Biochemist: The target is a BLUF domain-containing protein from an unclassified Stenotrophomonas, with the sequence MTVRAVCYISQAVAGLARARVRQIGRGSTDFNRGVNVTGVLLLDVARFLQYFEGPHDGVEAVLERILAAEDHSDVEVLANGSVPRRYFPQWSMRIIPTSASALQHAATTDWSASAADSVQRLAALSPLHRGERGA

The starting binder is NKKKKSEEEEEELRKELKELLEELQKKFPEIFKDVVKAAGLSVEDFEKNGKKFTKAQLRYYILLAKIWLIILQALFN

Predicted structure:
């Protein structure tokens, strides 16, 4: 079985309540379990950074759900590809609050010129997001 | 030239990954041993097998190491 992994960063809507974050966590845990996807969601005061992994079809379904969600915008894919194994098999989605500096440090991993390949795959699945007209 | 730049990039990625794994091992030695080793991200596993990693694999392992640092700091700080 091939394991696919995706990592993205996004902007959470302003004023997102803690109760809403918990609701997102419960909903995502249930959905991801149903499609055999595992991973973690890191968040600071303003942003989500999520890493998730699983079978190709499951990861595509989770990614489609993420891109349609209204709790965030400006989704930027940081990593997308095959991995040799699951790295967080114990959690359907674990939510980890973190600092802005730690989240930014993870987000600035250099993904090289092959970021265009990740965007190309994402564009085949994505509805348009808030930055769709380019700036 | 392009081949030389690609080799420099790969070496930078290997250095970054090694430094992240050393930080994990230093800060969380018992957790690192049990949790991260099972994922194949120990310094020993990297030194033994890291030359086999492609640049794409190095980037994924760097991201995973950063995520593990965040998780462990959140759970134990």
């Amino acid at each position: 079985m091939t394991v696919r992994a995706v990592c993205y960063i996004s902007q959470a809507v302003a004023g997102l309540a803690r109760a809403r974050v918990r609701q997102i966590g419960r909903g995502s845990t249930d959905f991801n379990r149903g499609v055999n996807v595992t991973g973690v969601l890191l968040l600071d005061v303003a942003r989500f950074l999520q890493y998730f992994e699983g079978p190709h079809d499951g990861v595509e379904a989770v990614l489609e759900r993420i891109l349609a969600a209204e709790d965030h915008s400006d989704v930027e894919v940081l990593a997308n590809g095959s991995v040799p194994r699951r790295y967080f098999p114990q959690w359907s989605m674990r939510i980890i609050p973190t600092s802005a500096s730690a989240l930014q440090h993870a987000a600035t991993t250099d993904w090289s010129a092959s970021a265009a390949d990740s965007v190309q795959r994402l564009a085949a699945l994505s509805p348009l997001h808030r930055g769709e007209r380019g700036a | 030239n392009k081949k030389k730049k690609s080799e420099e990039e790969e070496e930078e990625l290997r250095k970054e990954l090694k430094e992240l794994l050393e930080e994990l091992q230093k800060k969380f030695p018992e957790i690192f041993k049990d949790v991260v080793k099972a994922a194949g991200l120990s310094v020993e596993d990297f030194e033994k097998n890291g030359k086999k990693f492609t640049k794409a694999q190095l980037r994924y392992y760097i991201l995973l190491a950063k995520i593990w640092l965040i998780i462990l700091q959140a759970l134990f700080n």

Structural biologist: All structures and outcomes here are model predictions, so experiments might show something different.

Biochemist: The first candidate is Y60M+L64I, in the binder's fourth helix. The starting binder has no reliable placement, so neither old residue has known partners. True or false: these edits weaken predicted binding.

Structural biologist: False, it strengthens, and both carry forward. Met60 settles against the target's Ala5, Tyr51, Ala79 and Asn80, and Ile64 against its Tyr51, Tyr87 and Phe88. Flexible methionine and branched isoleucine probably suit this largely nonpolar surface, though their contributions can't be separated.

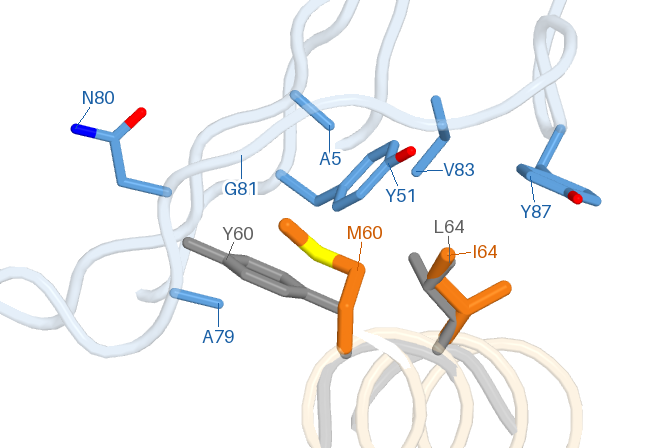
Y60M+L64I near the target's Ala5, Tyr51 and Tyr87, with old side chains gray, new ones orange and target residues blue. The close-ups each come from a single predicted structure, whose polar contacts are dashed; a bond that most other predictions lack is treated as absent in the text.

Biochemist: What happens to predicted affinity with K27R+N77Y? The binder's Lys27 lies near the target's like-charged Arg133, and its Asn77 has no consistent partner.

Structural biologist: It holds about steady, so neither is kept. The binder repositions, Arg27 grazes the target's Leu122, and Tyr77 finds no lasting contact. Neither seems to add useful surface.

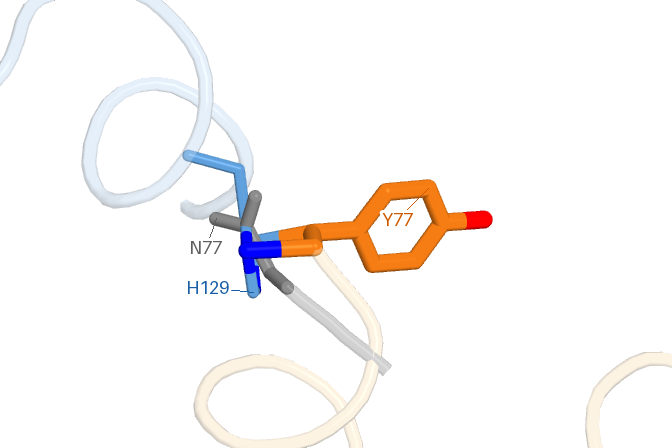
N77Y beside the target's His129.

Biochemist: If L41I+S42N were the only difference from the best design so far, would predicted binding stay the same? In this binder loop, Leu41 leans on the target's Tyr87, while Ser42 has no regular contact.

Structural biologist: No, it would decrease, and the complex becomes uncertain. Branching closer to the backbone might spoil the fit against Tyr87, or asparagine might reshape the loop.

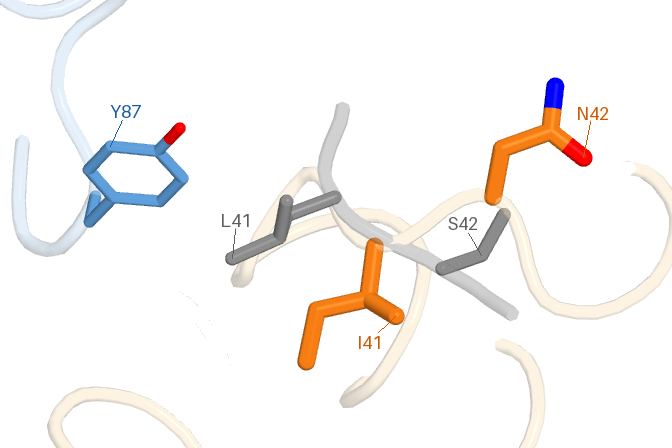
L41I+S42N with the target's Tyr87.

Biochemist: Verdict on A38E+L75D? Ala38, in the binder's second helix, has no stable partner, and Leu75, in the fourth, only brushes the target's Arg94.

Structural biologist: Beneficial in the prediction, and both stay. Glu38 forms a salt bridge with the target's Arg85, and Asp75 another with Arg94. The binder's Ile67 and Ile70 also gain contact with the target's Val40 and Thr98, respectively. Pairing acids with these arginines plausibly anchors the binder at two separate places.

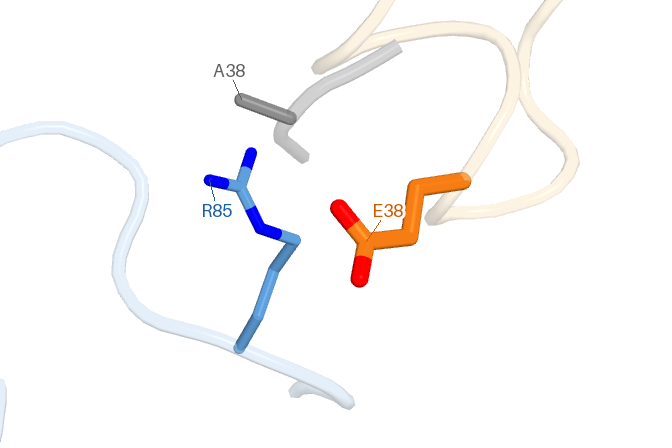
A38E with the target's Arg85.

Biochemist: The binder's Arg59 rests on the target's Trp111, and its Tyr61 on Pro84 and Tyr87. True or false: R59H+Y61W changes predicted binding very little.

Structural biologist: False; it deteriorates. His59 loses Trp111 and merely skims the target's Thr109 and Ser114, while Trp61 keeps the same partners. Histidine may lack the reach of arginine, although the bulkier tryptophan could also be responsible.

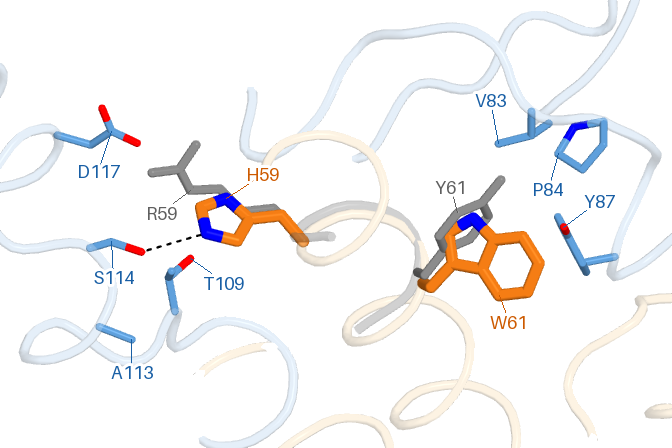
R59H+Y61W among the target's Pro84, Tyr87, Thr109 and Ser114.

Biochemist: How would R59M+L63Y change the modelled interaction? Again the binder's Arg59 starts on Trp111, and its Leu63 sits against the target's Cys7 and Leu78.

Structural biologist: It likely wouldn't change much, and the pair is set aside. Met59 only grazes Leu78, while Tyr63 adds the target's Ala79 and Ala107. The binder's Ile70 loses Thr98, and its Glu12 nears the target's like-charged Asp110. Gains and losses may cancel, but evidently the Arg59 contact isn't indispensable.

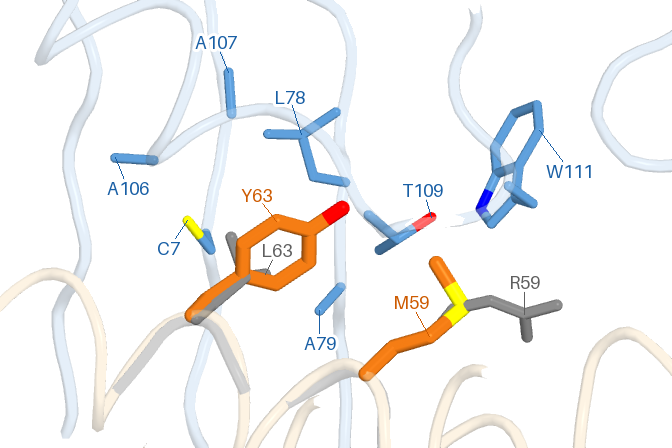
R59M+L63Y near the target's Cys7, Leu78, Ala107 and Trp111.

Biochemist: The binder's Lys66 hydrogen-bonds to the target backbone at His105 and Thr108 and touches His105 and Ala106. Its Trp68 bonds to the backbone of Tyr87 and lies against Phe88. True or false: K66R+W68R weakens predicted binding.

Structural biologist: False, it becomes far stronger, and both are adopted. Arg66 adds a hydrogen bond to the Ala106 backbone, though it no longer rests on His105. Arg68 preserves both of tryptophan's contacts. The binder's Ile62 gains Trp111 as its Tyr61 loses Pro84. Arginine offers several donors to backbone carbonyls, which may explain the pair's gain.

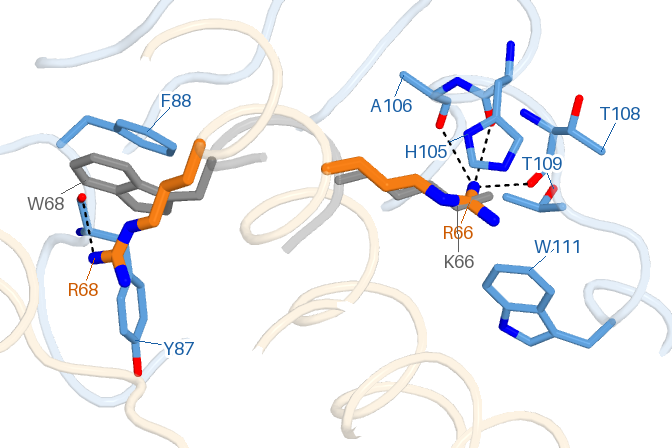
K66R+W68R with the target's Tyr87, Phe88, His105, Ala106 and Thr108.

Biochemist: What happens to computed affinity with R66P+I71L? The binder's Arg66 makes those backbone bonds, and its Ile71 nestles among the target's Val40, Phe88, Trp91 and Ile96.

Structural biologist: It falls sharply, leaving no dependable binding arrangement. Proline can't donate those bonds and probably distorts the fourth helix. That could mask whatever leucine does alone.

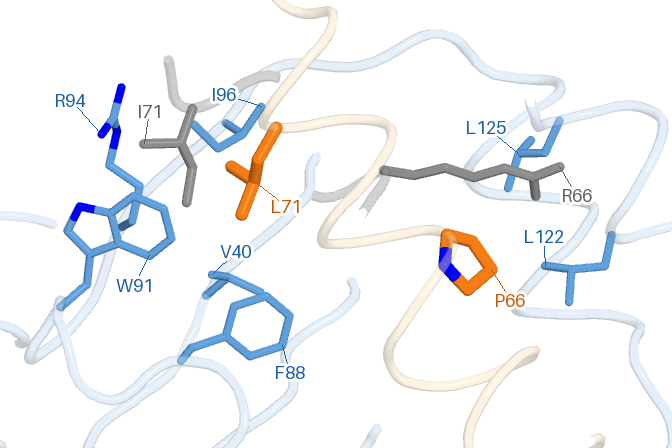
R66P+I71L with the target's Val40, Phe88, Trp91 and Ile96.

Biochemist: With only E9P+I64F changed, would predicted binding stay the same? Glu9, in the binder's first helix, brushes the target's Trp111, and Ile64 meets Tyr51, Tyr87 and Phe88.

Structural biologist: No, it would drop greatly, and the binder can't be placed reliably. Phenylalanine may be too large among those three rings, and proline may disrupt the first helix.

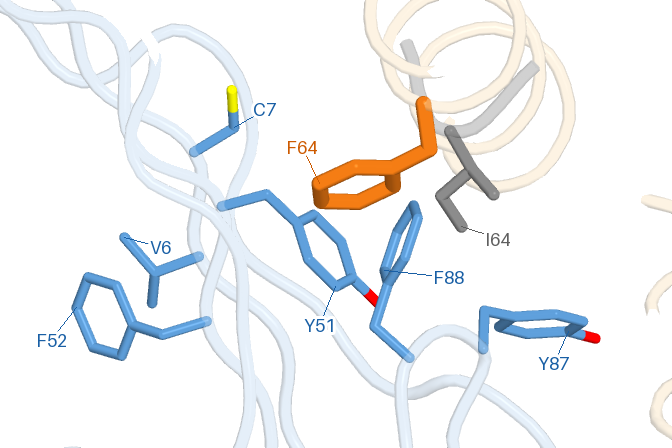
I64F among the target's Tyr51, Tyr87 and Phe88.

Biochemist: Verdict on I67M+R68H? The binder's Ile67 contacts the target's Val40, Tyr51 and Phe88, and its Arg68 holds the Tyr87 backbone and touches Phe88.

Structural biologist: Strongly detrimental in the model. Met67 trades Val40 for the target's Leu49, while His68 keeps arginine's contacts and also leans on Tyr87. The binder moves: its Ile62 loses Trp111 and Ile70 loses Ala102, although Tyr61 regains Pro84 and Arg66 regains His105. The altered seating may matter more than either local change.

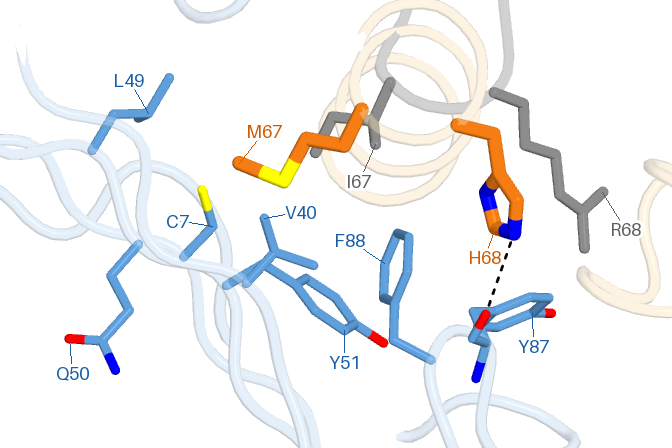
I67M+R68H near the target's Val40, Leu49, Tyr51, Tyr87 and Phe88.

Biochemist: The binder's Ala39 touches the target's Tyr87 and bonds through its own backbone to Arg85. Phe46, in the third helix, has no persistent partner. True or false: A39P+F46V changes predicted binding very little.

Structural biologist: True, and neither is retained. Pro39 touches the target's Pro84, and its backbone bonds to Tyr87 instead. Val46 remains unengaged, while the binder's Glu38 picks up Tyr87 and Tyr61 picks up Pro84. Compact proline seems to exchange one workable fit for another.

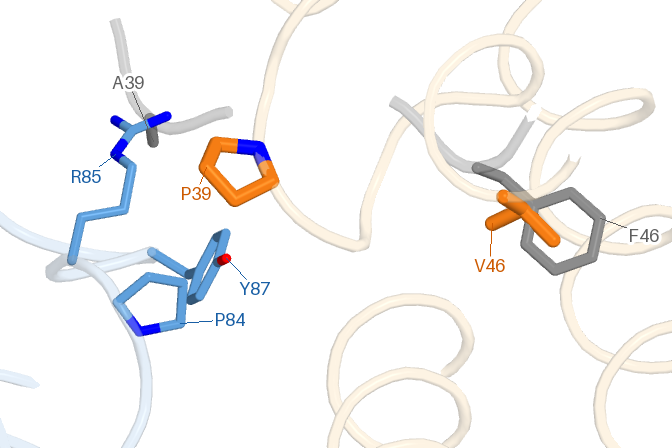
A39P+F46V with the target's Pro84, Arg85 and Tyr87.

Biochemist: How would L69Y+F76Y change the predicted interaction? Both are in the binder's fourth helix, and neither consistently touches the target.

Structural biologist: It would strengthen it, and both join the best design so far. The binder settles differently, with Tyr69 reaching the target's Leu122 and Tyr76 still making no steady contact. The ring at 69 plausibly extends the nonpolar interface, but an indirect effect from 76 remains possible.

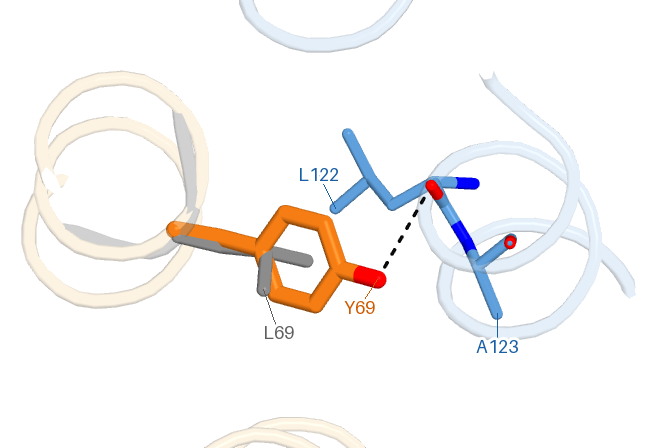
L69Y beside the target's Leu122 and Ala123.

Biochemist: True or false: M60E+Y76L weakens predicted binding. The binder's Met60 covers the target's Ala5, Tyr51, Ala79 and Asn80, while Tyr76 has no fixed partner.

Structural biologist: True, severely, and no convincing complex remains. Burying glutamate there without a countercharge is probably costly, though Leu76 may contribute.

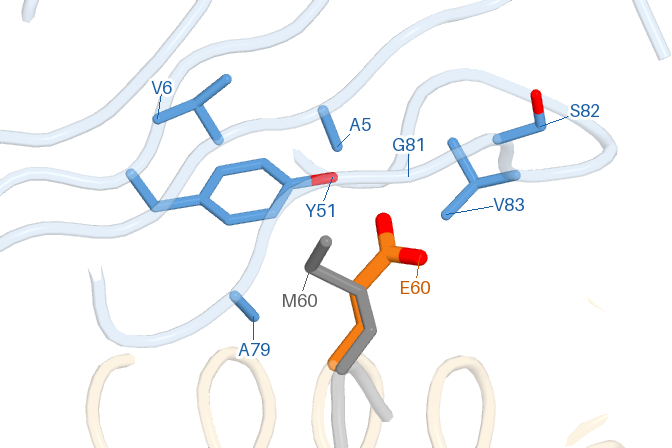
M60E near the target's Ala5, Tyr51 and Ala79.

Biochemist: What happens to modelled affinity with E19Q+A39I? The binder's Glu19 skims the target's Ala115 and Val119. Its Ala39 now touches Pro89 as well as Tyr87, still bonding to Arg85.

Structural biologist: It falls steeply. Gln19 has no stable contact, and Ile39 only grazes Arg85. The binder shifts, and its Glu38 loses a backbone bond to Arg85, although Arg66 gains Trp111. Since proline was tolerated at 39 earlier, isoleucine's projecting bulk is a reasonable suspect.

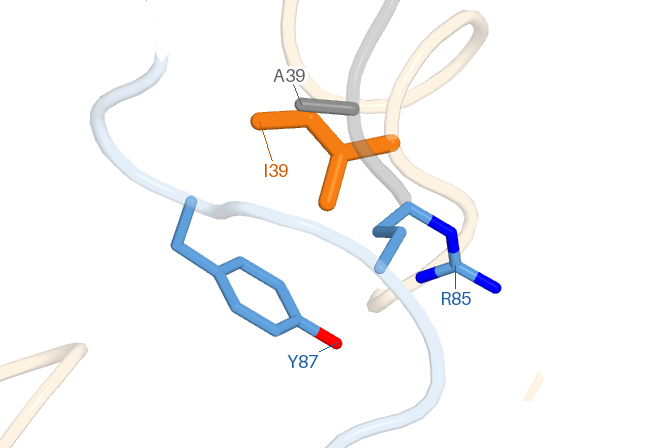
A39I with the target's Arg85 and Tyr87.

Biochemist: Would predicted binding stay the same with just R59F+Q73E? The binder's Arg59 lies on Trp111, and its Gln73 lightly touches the target's Leu125 and Ser126.

Structural biologist: No, it would decrease greatly. Phe59 meets the target's Ala79, Thr109 and Trp111, while Glu73 loses contact. As the binder moves, its Ala39 loses Pro89, Leu63 loses Leu78, and Arg66 loses its bond to Ala106. Both candidates with rings at 59 fare worse than their parents, so flexibility may suit that position, though neither isolates the effect.

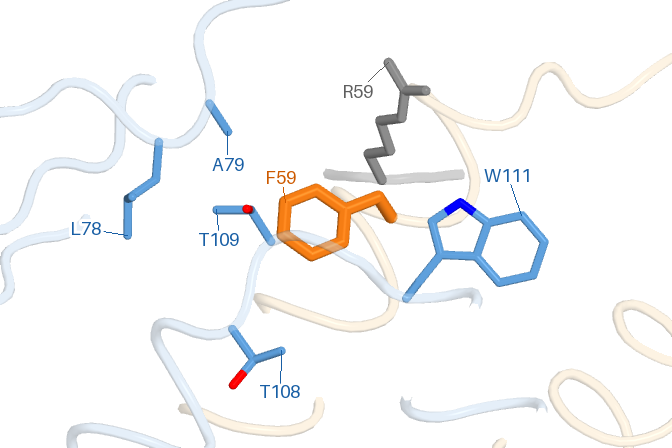
R59F near the target's Ala79, Thr109 and Trp111.

Biochemist: Verdict on E23Q+I67T? Glu23, in the binder's first helix, has no regular partner, and Ile67 sits against the target's Val40, Tyr51 and Phe88.

Structural biologist: Very detrimental, by prediction. Gln23 gains the target's Val119, but Thr67 loses Tyr51. The binder's Leu63 again loses Leu78, and Arg66 loses its Ala106 bond while gaining Trp111. With threonine smaller and polar, and methionine differently shaped, this site probably favors isoleucine's nonpolar, branched form.

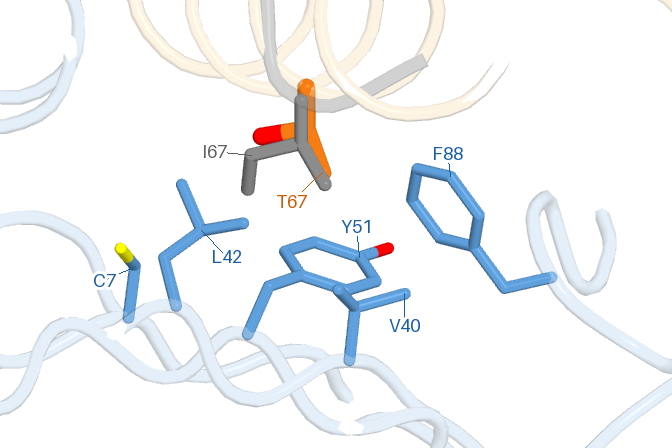
I67T among the target's Val40, Tyr51 and Phe88.

Biochemist: The binder's Met60 occupies the patch around the target's Ala5 and Tyr51, and its Asp75 pairs with Arg94. True or false: M60K+D75W changes predicted binding very little.

Structural biologist: False; it deteriorates badly, with no trustworthy placement. Tryptophan can't form the salt bridge, and lysine brings charge to a largely nonpolar patch. Either charge at 60 now accompanies a large loss, although always alongside another edit.

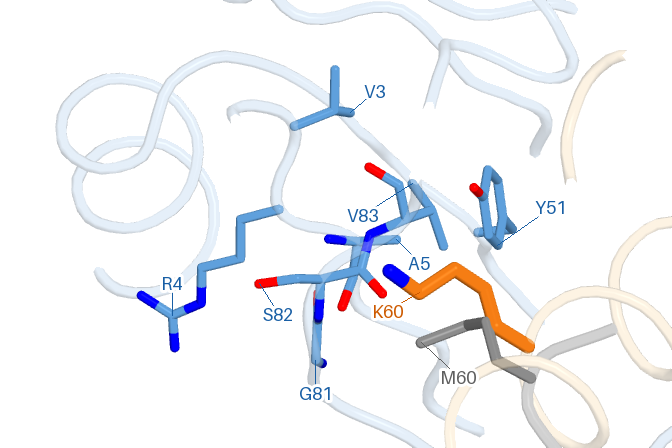
M60K near the target's Ala5, Tyr51 and Val83.

Biochemist: How would E38Y+I70K change the computed interaction? The binder's Glu38 now holds the target's Arg85 through its backbone, and Ile70 touches the target's Leu42 and Ala102.

Structural biologist: It would weaken it greatly. Tyr38 has no lasting contact. Lys70 keeps Leu42 and hydrogen-bonds to Thr98, but loses Ala102. The binder's Ala39 also loses Tyr87 and Pro89, and Arg68 loses its bond to Tyr87. One new hydrogen bond apparently can't offset loosening the grip on that target loop.

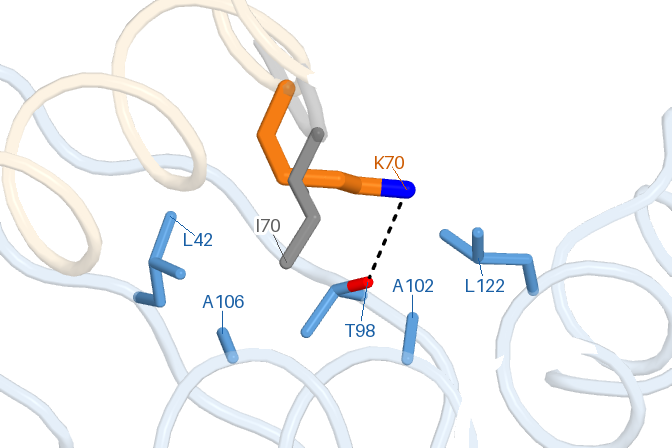
I70K near the target's Leu42, Thr98 and Ala102.

Biochemist: Which design is best overall?

Structural biologist: The one carrying A38E+Y60M+L64I+K66R+W68R+L69Y+L75D+F76Y. It has a confidently modelled interface and is predicted to bind far better than the start. Its sequence is NKKKKSEEEEEELRKELKELLEELQKKFPEIFKDVVKEAGLSVEDFEKNGKKFTKAQLRMYILIARIRYIILQADYN

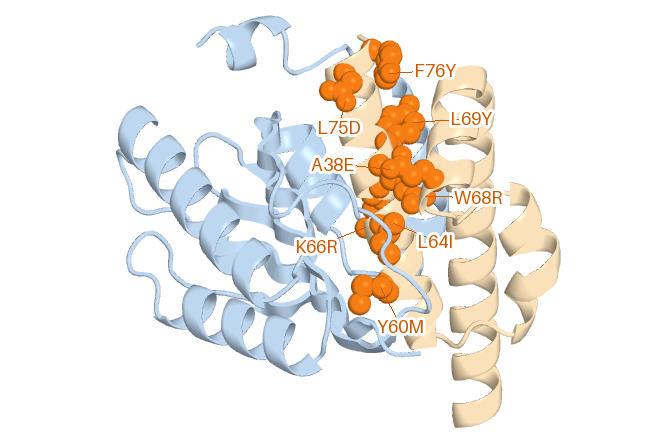
The final complex, with the target pale blue, the binder pale orange and side chains that differ from the start as orange spheres.

Biochemist: What does this target want from a binder?

Structural biologist: The predictions favor a closely fitted nonpolar face on the binder's fourth helix. Methionine at 60 and isoleucines at 64, 67 and 71 cover the target surface around Tyr51 and Phe88. Leu63, Tyr69 and Ile70 extend that face, while the binder's Leu13, Arg59 and Ile62 gather on the target's Trp111.

Around it, they favor arginines at 66 and 68 to bond with the target backbone, and aspartate at 75 facing the target's Arg94. The binder's Glu38, a compact residue at 39 and Leu41 hold the target loop containing Arg85 and Tyr87.

They disfavor charge at 60 or 70, rings at 59 or 64, bulk at 39, methionine or threonine at 67, and proline at 9 or 66. Because every candidate pairs two edits, each single-position preference remains an inference.